Shaping a minibinder against DNA polymerase III subunit psi

The binder covers a helical surface on the psi subunit of Haemophilus influenzae DNA polymerase III. One stretch of this surface offers leucines, a valine, an aspartate and a serine, while another sets aromatic rings among basic residues and glutamines. The 69-residue minibinder meets them with two helices and the loop between.

Target sequence: MNRRDLLLQEMGISQWELYRPEVLQGSVGISVAENIRLITVSDENISSSPLLADVLLSLNLKKENCLCLNYDQIQHMECKQPIRYWLLSENSDQIDRTLPFCKQAEQVYRSPSWQQFQSNHQAKRALWQQIQQP

Starting binder sequence: SNENETREELEMKLEIYGKFIKLLSRIISKAEKKGGKPDSPFLLMVYKDSKEDLPIDIKFYNEVAKLLN

In silico complex, binder last:
Amino acid sequence: MNRRDLLLQEMGISQWELYRPEVLQGSVGISVAENIRLITVSDENISSSPLLADVLLSLNLKKENCLCLNYDQIQHMECKQPIRYWLLSENSDQIDRTLPFCKQAEQVYRSPSWQQFQSNHQAKRALWQQIQQP
Amino acid sequence: SNENETREELEMKLEIYGKFIKLLSRIISKAEKKGGKPDSPFLLMVYKDSKEDLPIDIKFYNEVAKLLN
């Protein structure tokens, strides 16, 4: 076993801890860290966007309080704390089928796809309105 | 063409623009109670976009209303 294999083995150990094997197989739910207060559900990768950070600030949240999932991943999550969910999709049937997986939902926000939300003034106003409704 | 559409299509447009104007007005009013400086970059963006869009949406609402009357 050479030095490179030992480094990859160490990285693999870290990766296994982060991914948890049962999560990848879908046999047991993903445990959501207790500091998570918002879960976004989108088939697009939104986690690095400054616009997401701006929305989080409106909720008095930091990036560390947000978990970005896709519509397959949310089906396998578990949580103990109240969570706000933000579902982004052009497909209303996909959103409706996902509602049962929004466990411990404090609030559920709905928007078009992330691509549309970024450029659509009315989509942003609609999110503002949903945030204001307890 | 859309300019020759049915009364039902025009009534739907009128309802849509009416809802937009009501929402825009609420957003603008809340932001202006804070001197036009909402607390976050997202809210500021929503405010500025709404101030720009309000007169446009009012114009379109009035045009549709004129066609129905």

Every structure and binding effect described here is computed, not measured. Substitutions are always in the binder, and each mutant is compared with the parent sequence, meaning the best design up to that point.

1. The first mutant is p.Ile27Met/p.Pro41Leu. Ile27, in the first helix, rests against target Arg125 and Trp128, while Pro41 opens the second helix beside target Asp54 and Leu57. The pair is predicted to weaken binding greatly. No reliable bound arrangement emerges, and neither substitution can be blamed alone.

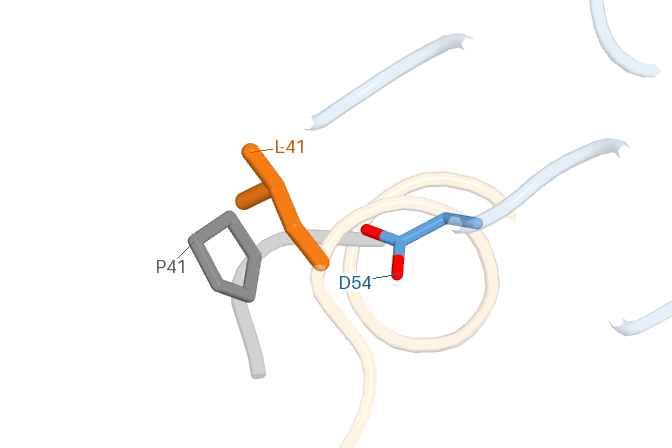
Substitution p.Pro41Leu near target Asp54, with the parent overlaid on the new pose, the old side chain gray, the new one orange and target residues blue. These views use one predicted model apiece and draw its polar contacts as dashes; only those that persist from model to model count as bonds in the text.

2. Mutant p.Leu24Trp enlarges a first-helix residue that touches target Arg125. Its modelled binding falls far below that of the parent sequence. The binder's placement becomes uncertain, perhaps because the bulky indole does not fit where leucine did.

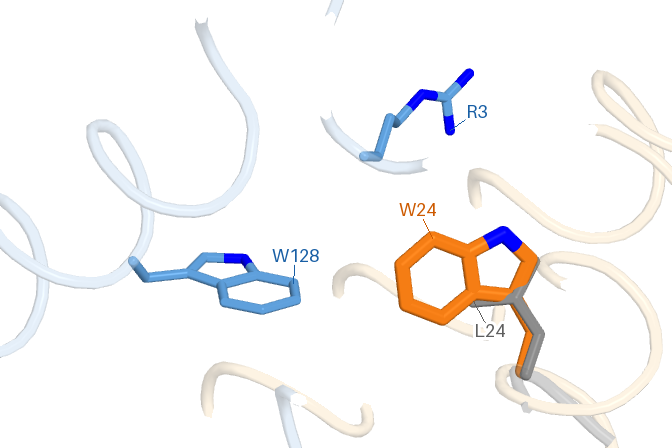
Substitution p.Leu24Trp, parent overlaid, with target Arg3 and Trp128.

3. In p.Val46Gln, an amide replaces a second-helix valine lying against target Lys124 and Arg125. The predicted binding outlook is strongly negative, and no dependable complex forms. Lysine and arginine have long hydrocarbon stems, which may prefer a nonpolar neighbor here.

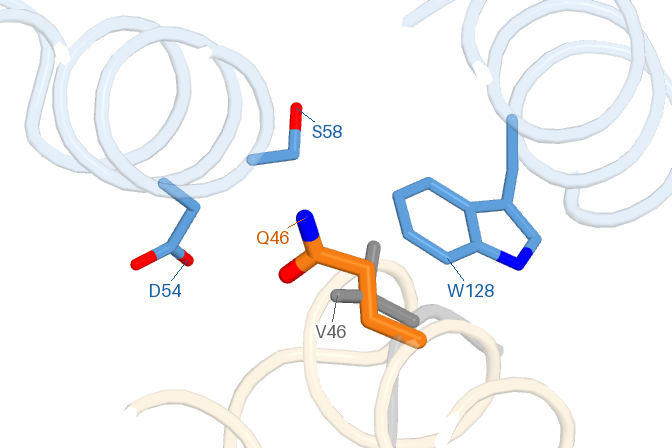
Substitution p.Val46Gln, parent overlaid, with target Asp54, Ser58 and Trp128.

4. Next comes p.Ser40Thr/p.Leu43Asp. Loop residue Ser40 touches target Leu57 and hydrogen-bonds to target Ser58, and Leu43, in the second helix, leans on target Trp128. Predicted binding is judged far better, so this mutant becomes the parent sequence. Thr40 keeps serine's contacts and also packs against target Ser58. Asp43 forms its own hydrogen bond to that serine, while binder Phe42 and Val46 now reach target Trp128. Added polar anchoring and rearranged packing plausibly explain the gain, though the credit cannot be divided.

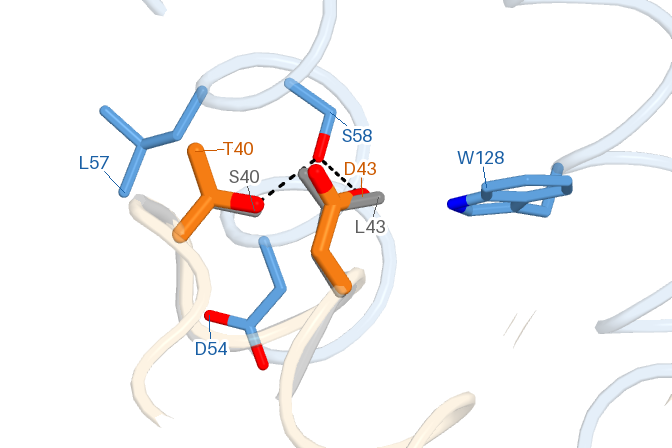
Substitutions p.Ser40Thr/p.Leu43Asp with target Asp54, Leu57, Ser58 and Trp128.

5. Mutant p.Lys30Glu reverses the charge of a first-helix residue touching target Trp128. It improves predicted binding slightly and is carried forward. Glu30 touches the same ring, so contacts do not explain the difference. A negative charge may better suit this basic part of the target.

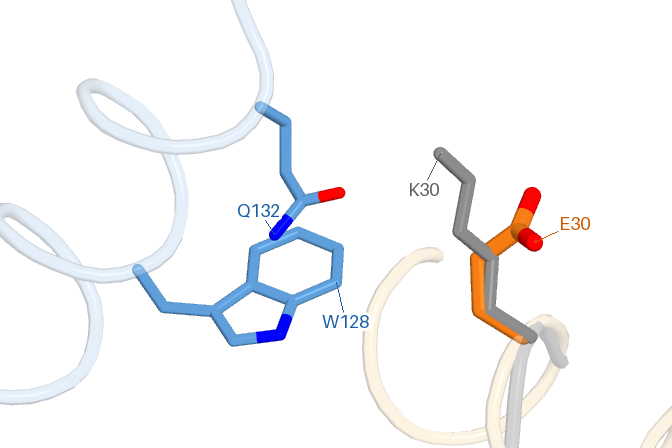
Substitution p.Lys30Glu with target Trp128 and Gln132.

6. Mutant p.Phe42Glu/p.Asp43Leu alters neighbors in the second helix. Phe42 sits among target Asp54, Val55, Phe117, Lys124, Leu127 and Trp128, and Asp43 bonds to target Ser58. In computed binding, it badly underperforms the parent sequence, with no trustworthy placement. Burying a charge in a largely hydrophobic pocket is probably costly, and leucine cannot supply aspartate's hydrogen bond.

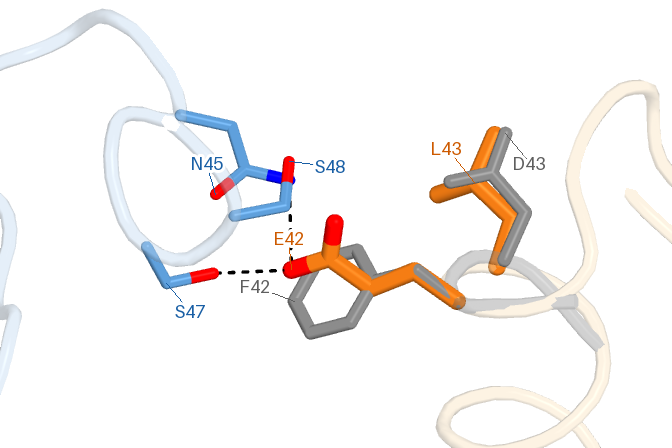
Substitutions p.Phe42Glu/p.Asp43Leu, parent overlaid, with target Asn45, Ser47 and Ser48.

7. With p.Asp43Thr, only the aspartate bonded to target Ser58 changes. The expected effect on binding is strongly negative, and the bound arrangement is unresolved. Threonine can also form hydrogen bonds, so the cause may be its shorter reach, missing charge or branched shape, which is less comfortable in a helix.

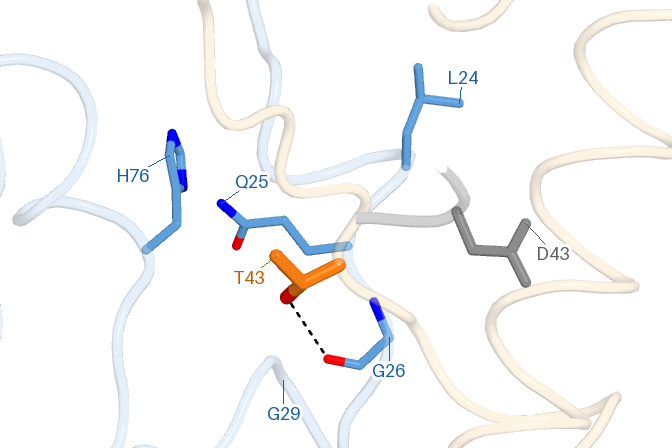
Substitution p.Asp43Thr, parent overlaid, with target Leu24, Gln25, Gly26, Gly29 and His76.

8. Mutant p.Leu23Arg/p.Ile27Val changes two first-helix residues that contact target Arg125 and Trp128, with Leu23 also reaching target Gln129. Against the parent sequence, its modelled binding is judged far worse. Val27 keeps isoleucine's partners. Arg23 gains contact with target Ala126 and a hydrogen bond to target Gln129, but leaves the tryptophan. That bond may not repay the smaller side chain at 27 or a positive charge beside target Arg125.

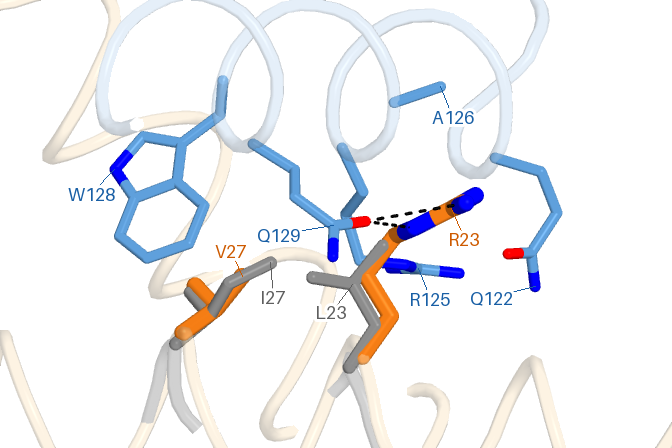
Substitutions p.Leu23Arg/p.Ile27Val with target Gln122, Arg125, Ala126, Trp128 and Gln129.

9. Mutant p.Phe20Leu/p.Phe42Met replaces two rings: Phe20, on the first helix against target Gln122, and Phe42, in the hydrophobic pocket. It is predicted to weaken binding sharply and yields no convincing complex. Flexible methionine may fill the pocket less well than a flat ring, although the change at 20 could also contribute.

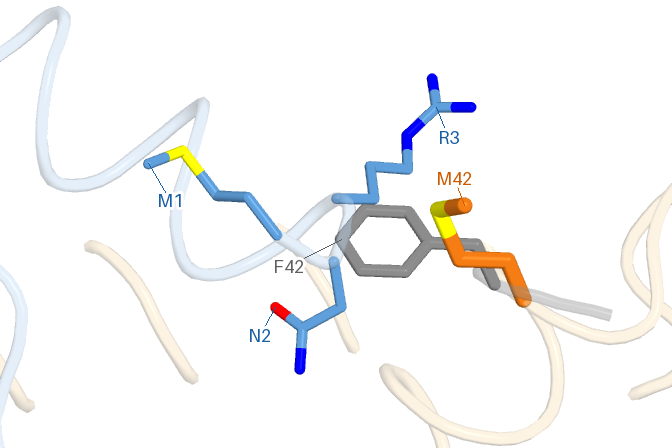
Substitution p.Phe42Met, parent overlaid, with target Met1, Asn2 and Arg3.

10. In p.Phe42Tyr/p.Asp53Gln, the pocket ring acquires a hydroxyl, and an amide replaces second-helix Asp53, which hydrogen-bonds to target His121 and forms a salt bridge with target Arg125. Predicted binding trails the parent sequence by a wide margin. The pose is too uncertain to read, but a buried hydroxyl and a lost charge pair are both plausible costs.

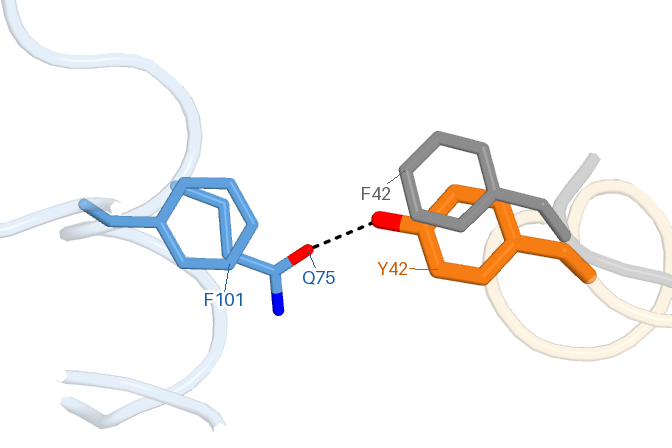
Substitution p.Phe42Tyr, parent overlaid, with target Gln75 and Phe101.

11. Mutant p.Pro41Lys/p.Asp49Asn changes the proline beside target Asp54 and Leu57 and a second-helix aspartate touching target His121. The computed binding outlook is very poor, with no settled placement. Both substitutions make the binder more positive, which may be unwelcome here, and losing proline could loosen the start of the helix.

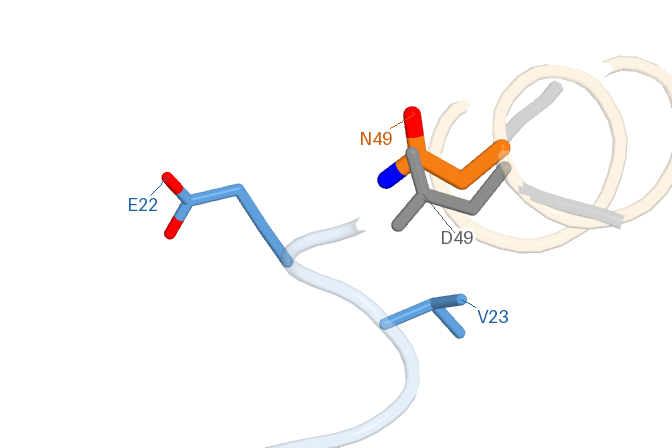
Substitution p.Asp49Asn, parent overlaid, with target Glu22 and Val23.

12. Mutant p.Leu24Glu/p.Asp49Leu puts an acid where leucine meets target Arg125, and a leucine where an acid meets target His121. Its predicted binding is judged much worse, and no reliable contacts can be assigned. The location of a charge seems to matter, since net charge is unchanged.

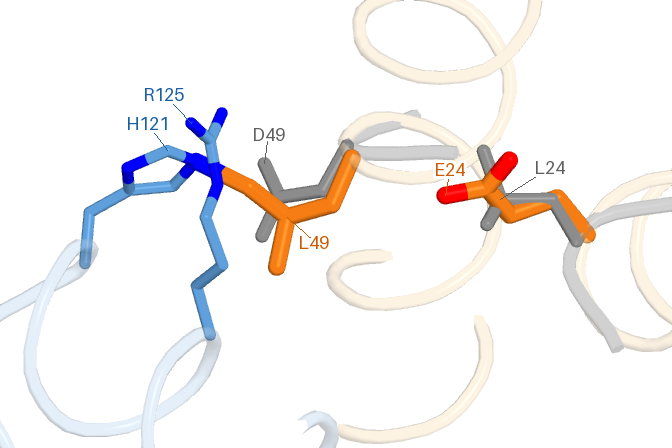
Substitutions p.Leu24Glu/p.Asp49Leu, parent overlaid, with target His121 and Arg125.

13. Mutant p.Phe20Tyr/p.Val46Met enlarges the ring touching target Gln122 and the valine touching target Lys124, Arg125 and Trp128. It is expected to weaken binding. Both new residues keep those partners, but binder Asp43 shifts its hydrogen bond from target Ser58 to Trp128, and binder Phe42 trades target Leu127 for Leu51. The extra bulk may nudge the interface out of register.

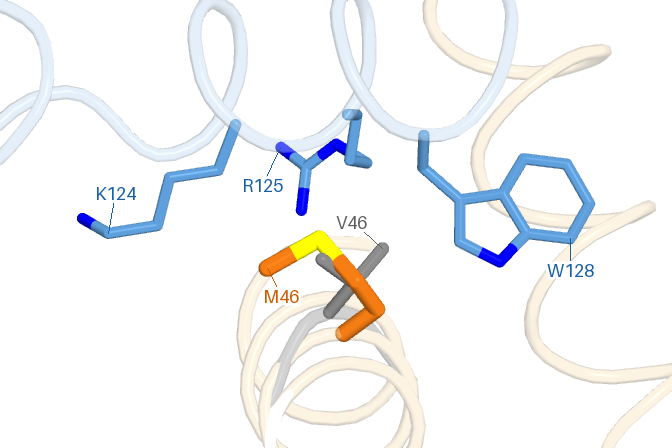
Substitution p.Val46Met with target Lys124, Arg125 and Trp128.

14. Mutant p.Pro41Asn/p.Asp57Trp replaces the proline against target Asp54 and Leu57, along with a second-helix aspartate that only grazes target Arg125. In modelled binding, it underperforms the parent sequence. Asn41 hydrogen-bonds to target Asp54 but leaves the leucine, and binder Trp57 finds no lasting partner. Binder Leu23 and Glu30 both lose target Trp128, suggesting that the first helix sits less snugly.

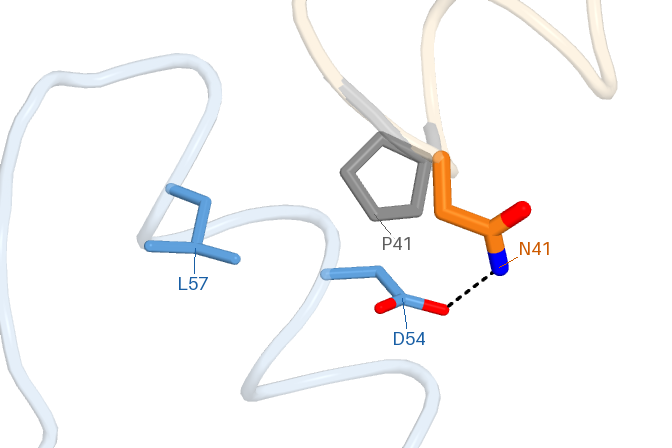
Substitution p.Pro41Asn with target Asp54 and Leu57.

15. Mutant p.Leu23Arg/p.Asp43Gly changes the leucine lying on target Arg125, Trp128 and Gln129 and the aspartate bonded to target Ser58. The predicted binding outlook is negative. Arg23 again bonds to the glutamine and leaves the tryptophan, while Gly43 merely brushes the target. Either change could be responsible. A defined complex survives with glycine, so the missing hydrogen bond probably does not fully explain the larger loss with Thr43.

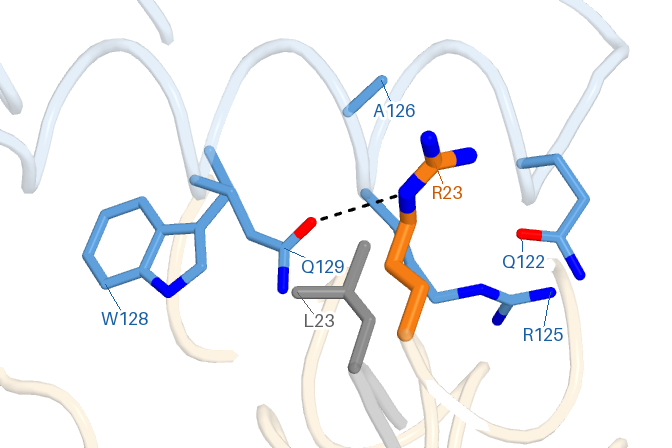
Substitution p.Leu23Arg with target Gln122, Arg125, Ala126, Trp128 and Gln129.

16. Mutant p.Leu24Met/p.Arg26Tyr alters the first helix, where Leu24 touches target Arg125 and Arg26 touches target Trp128. Its computed binding is judged slightly better, and both substitutions are kept. Each new residue retains the old partner, while binder Leu23 loses the tryptophan, so contacts offer no clear explanation. Methionine's flexibility, tyrosine's ring or the removal of a positive charge might help.

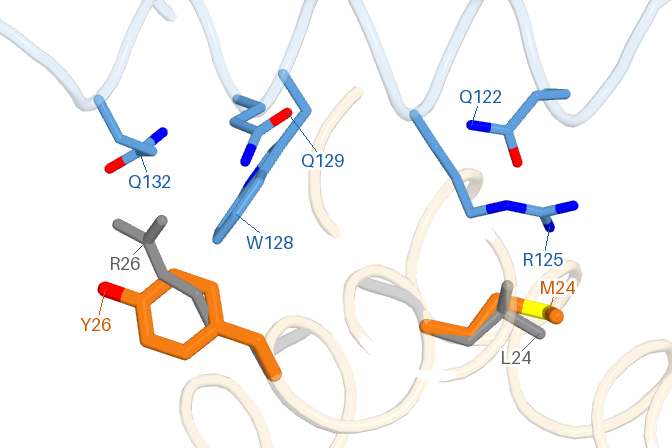
Substitutions p.Leu24Met/p.Arg26Tyr with target Gln122, Arg125, Trp128, Gln129 and Gln132.

The best design in the series carries p.Leu24Met/p.Arg26Tyr/p.Lys30Glu/p.Ser40Thr/p.Leu43Asp. Its interface is modelled with confidence, and its predicted binding is far better than that of the starting binder.

Final binder sequence: SNENETREELEMKLEIYGKFIKLMSYIISEAEKKGGKPDTPFDLMVYKDSKEDLPIDIKFYNEVAKLLN

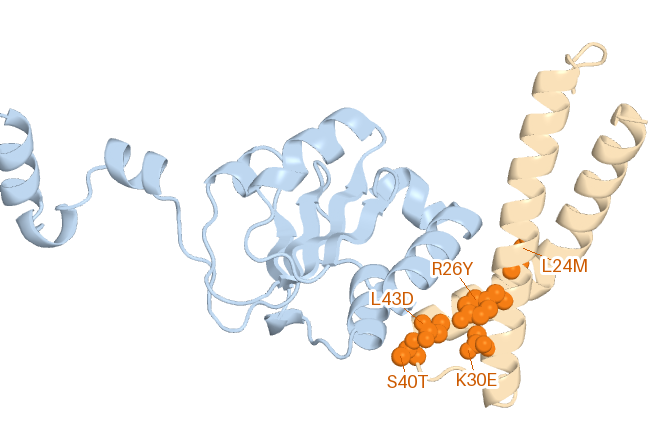
The whole final complex, with the target pale blue, the binder pale orange and side chains that differ from the start as orange spheres.

The predictions favor a binder with a close-fitting hydrophobic center and polar anchors on either side. At the center, Phe42 fills the pocket lined by target Val55, Phe117 and Leu127, supported by Pro41, Met45 and a compact, nonpolar Val46. On one side, Thr40 and Asp43, which together bring the largest predicted gain, hydrogen-bond to target Ser58. On the other, acidic Asp49 and Asp53 meet target His121, with Asp53 also pairing with target Arg125. The first helix covers target Arg125 and Trp128 with nonpolar residues at 23, 24 and 27, joined by Tyr26 and Glu30.

The clearest things to avoid, each tested alone, are tryptophan at binder position 24, threonine at 43 and glutamine at 46. Paired substitutions argue more tentatively against replacing Phe20, Pro41, Phe42, Asp49 or Asp53, and against arginine at 23. Across the series, the predictions tend to favor preserving the packing around target Trp128 over gaining a hydrogen bond at its expense.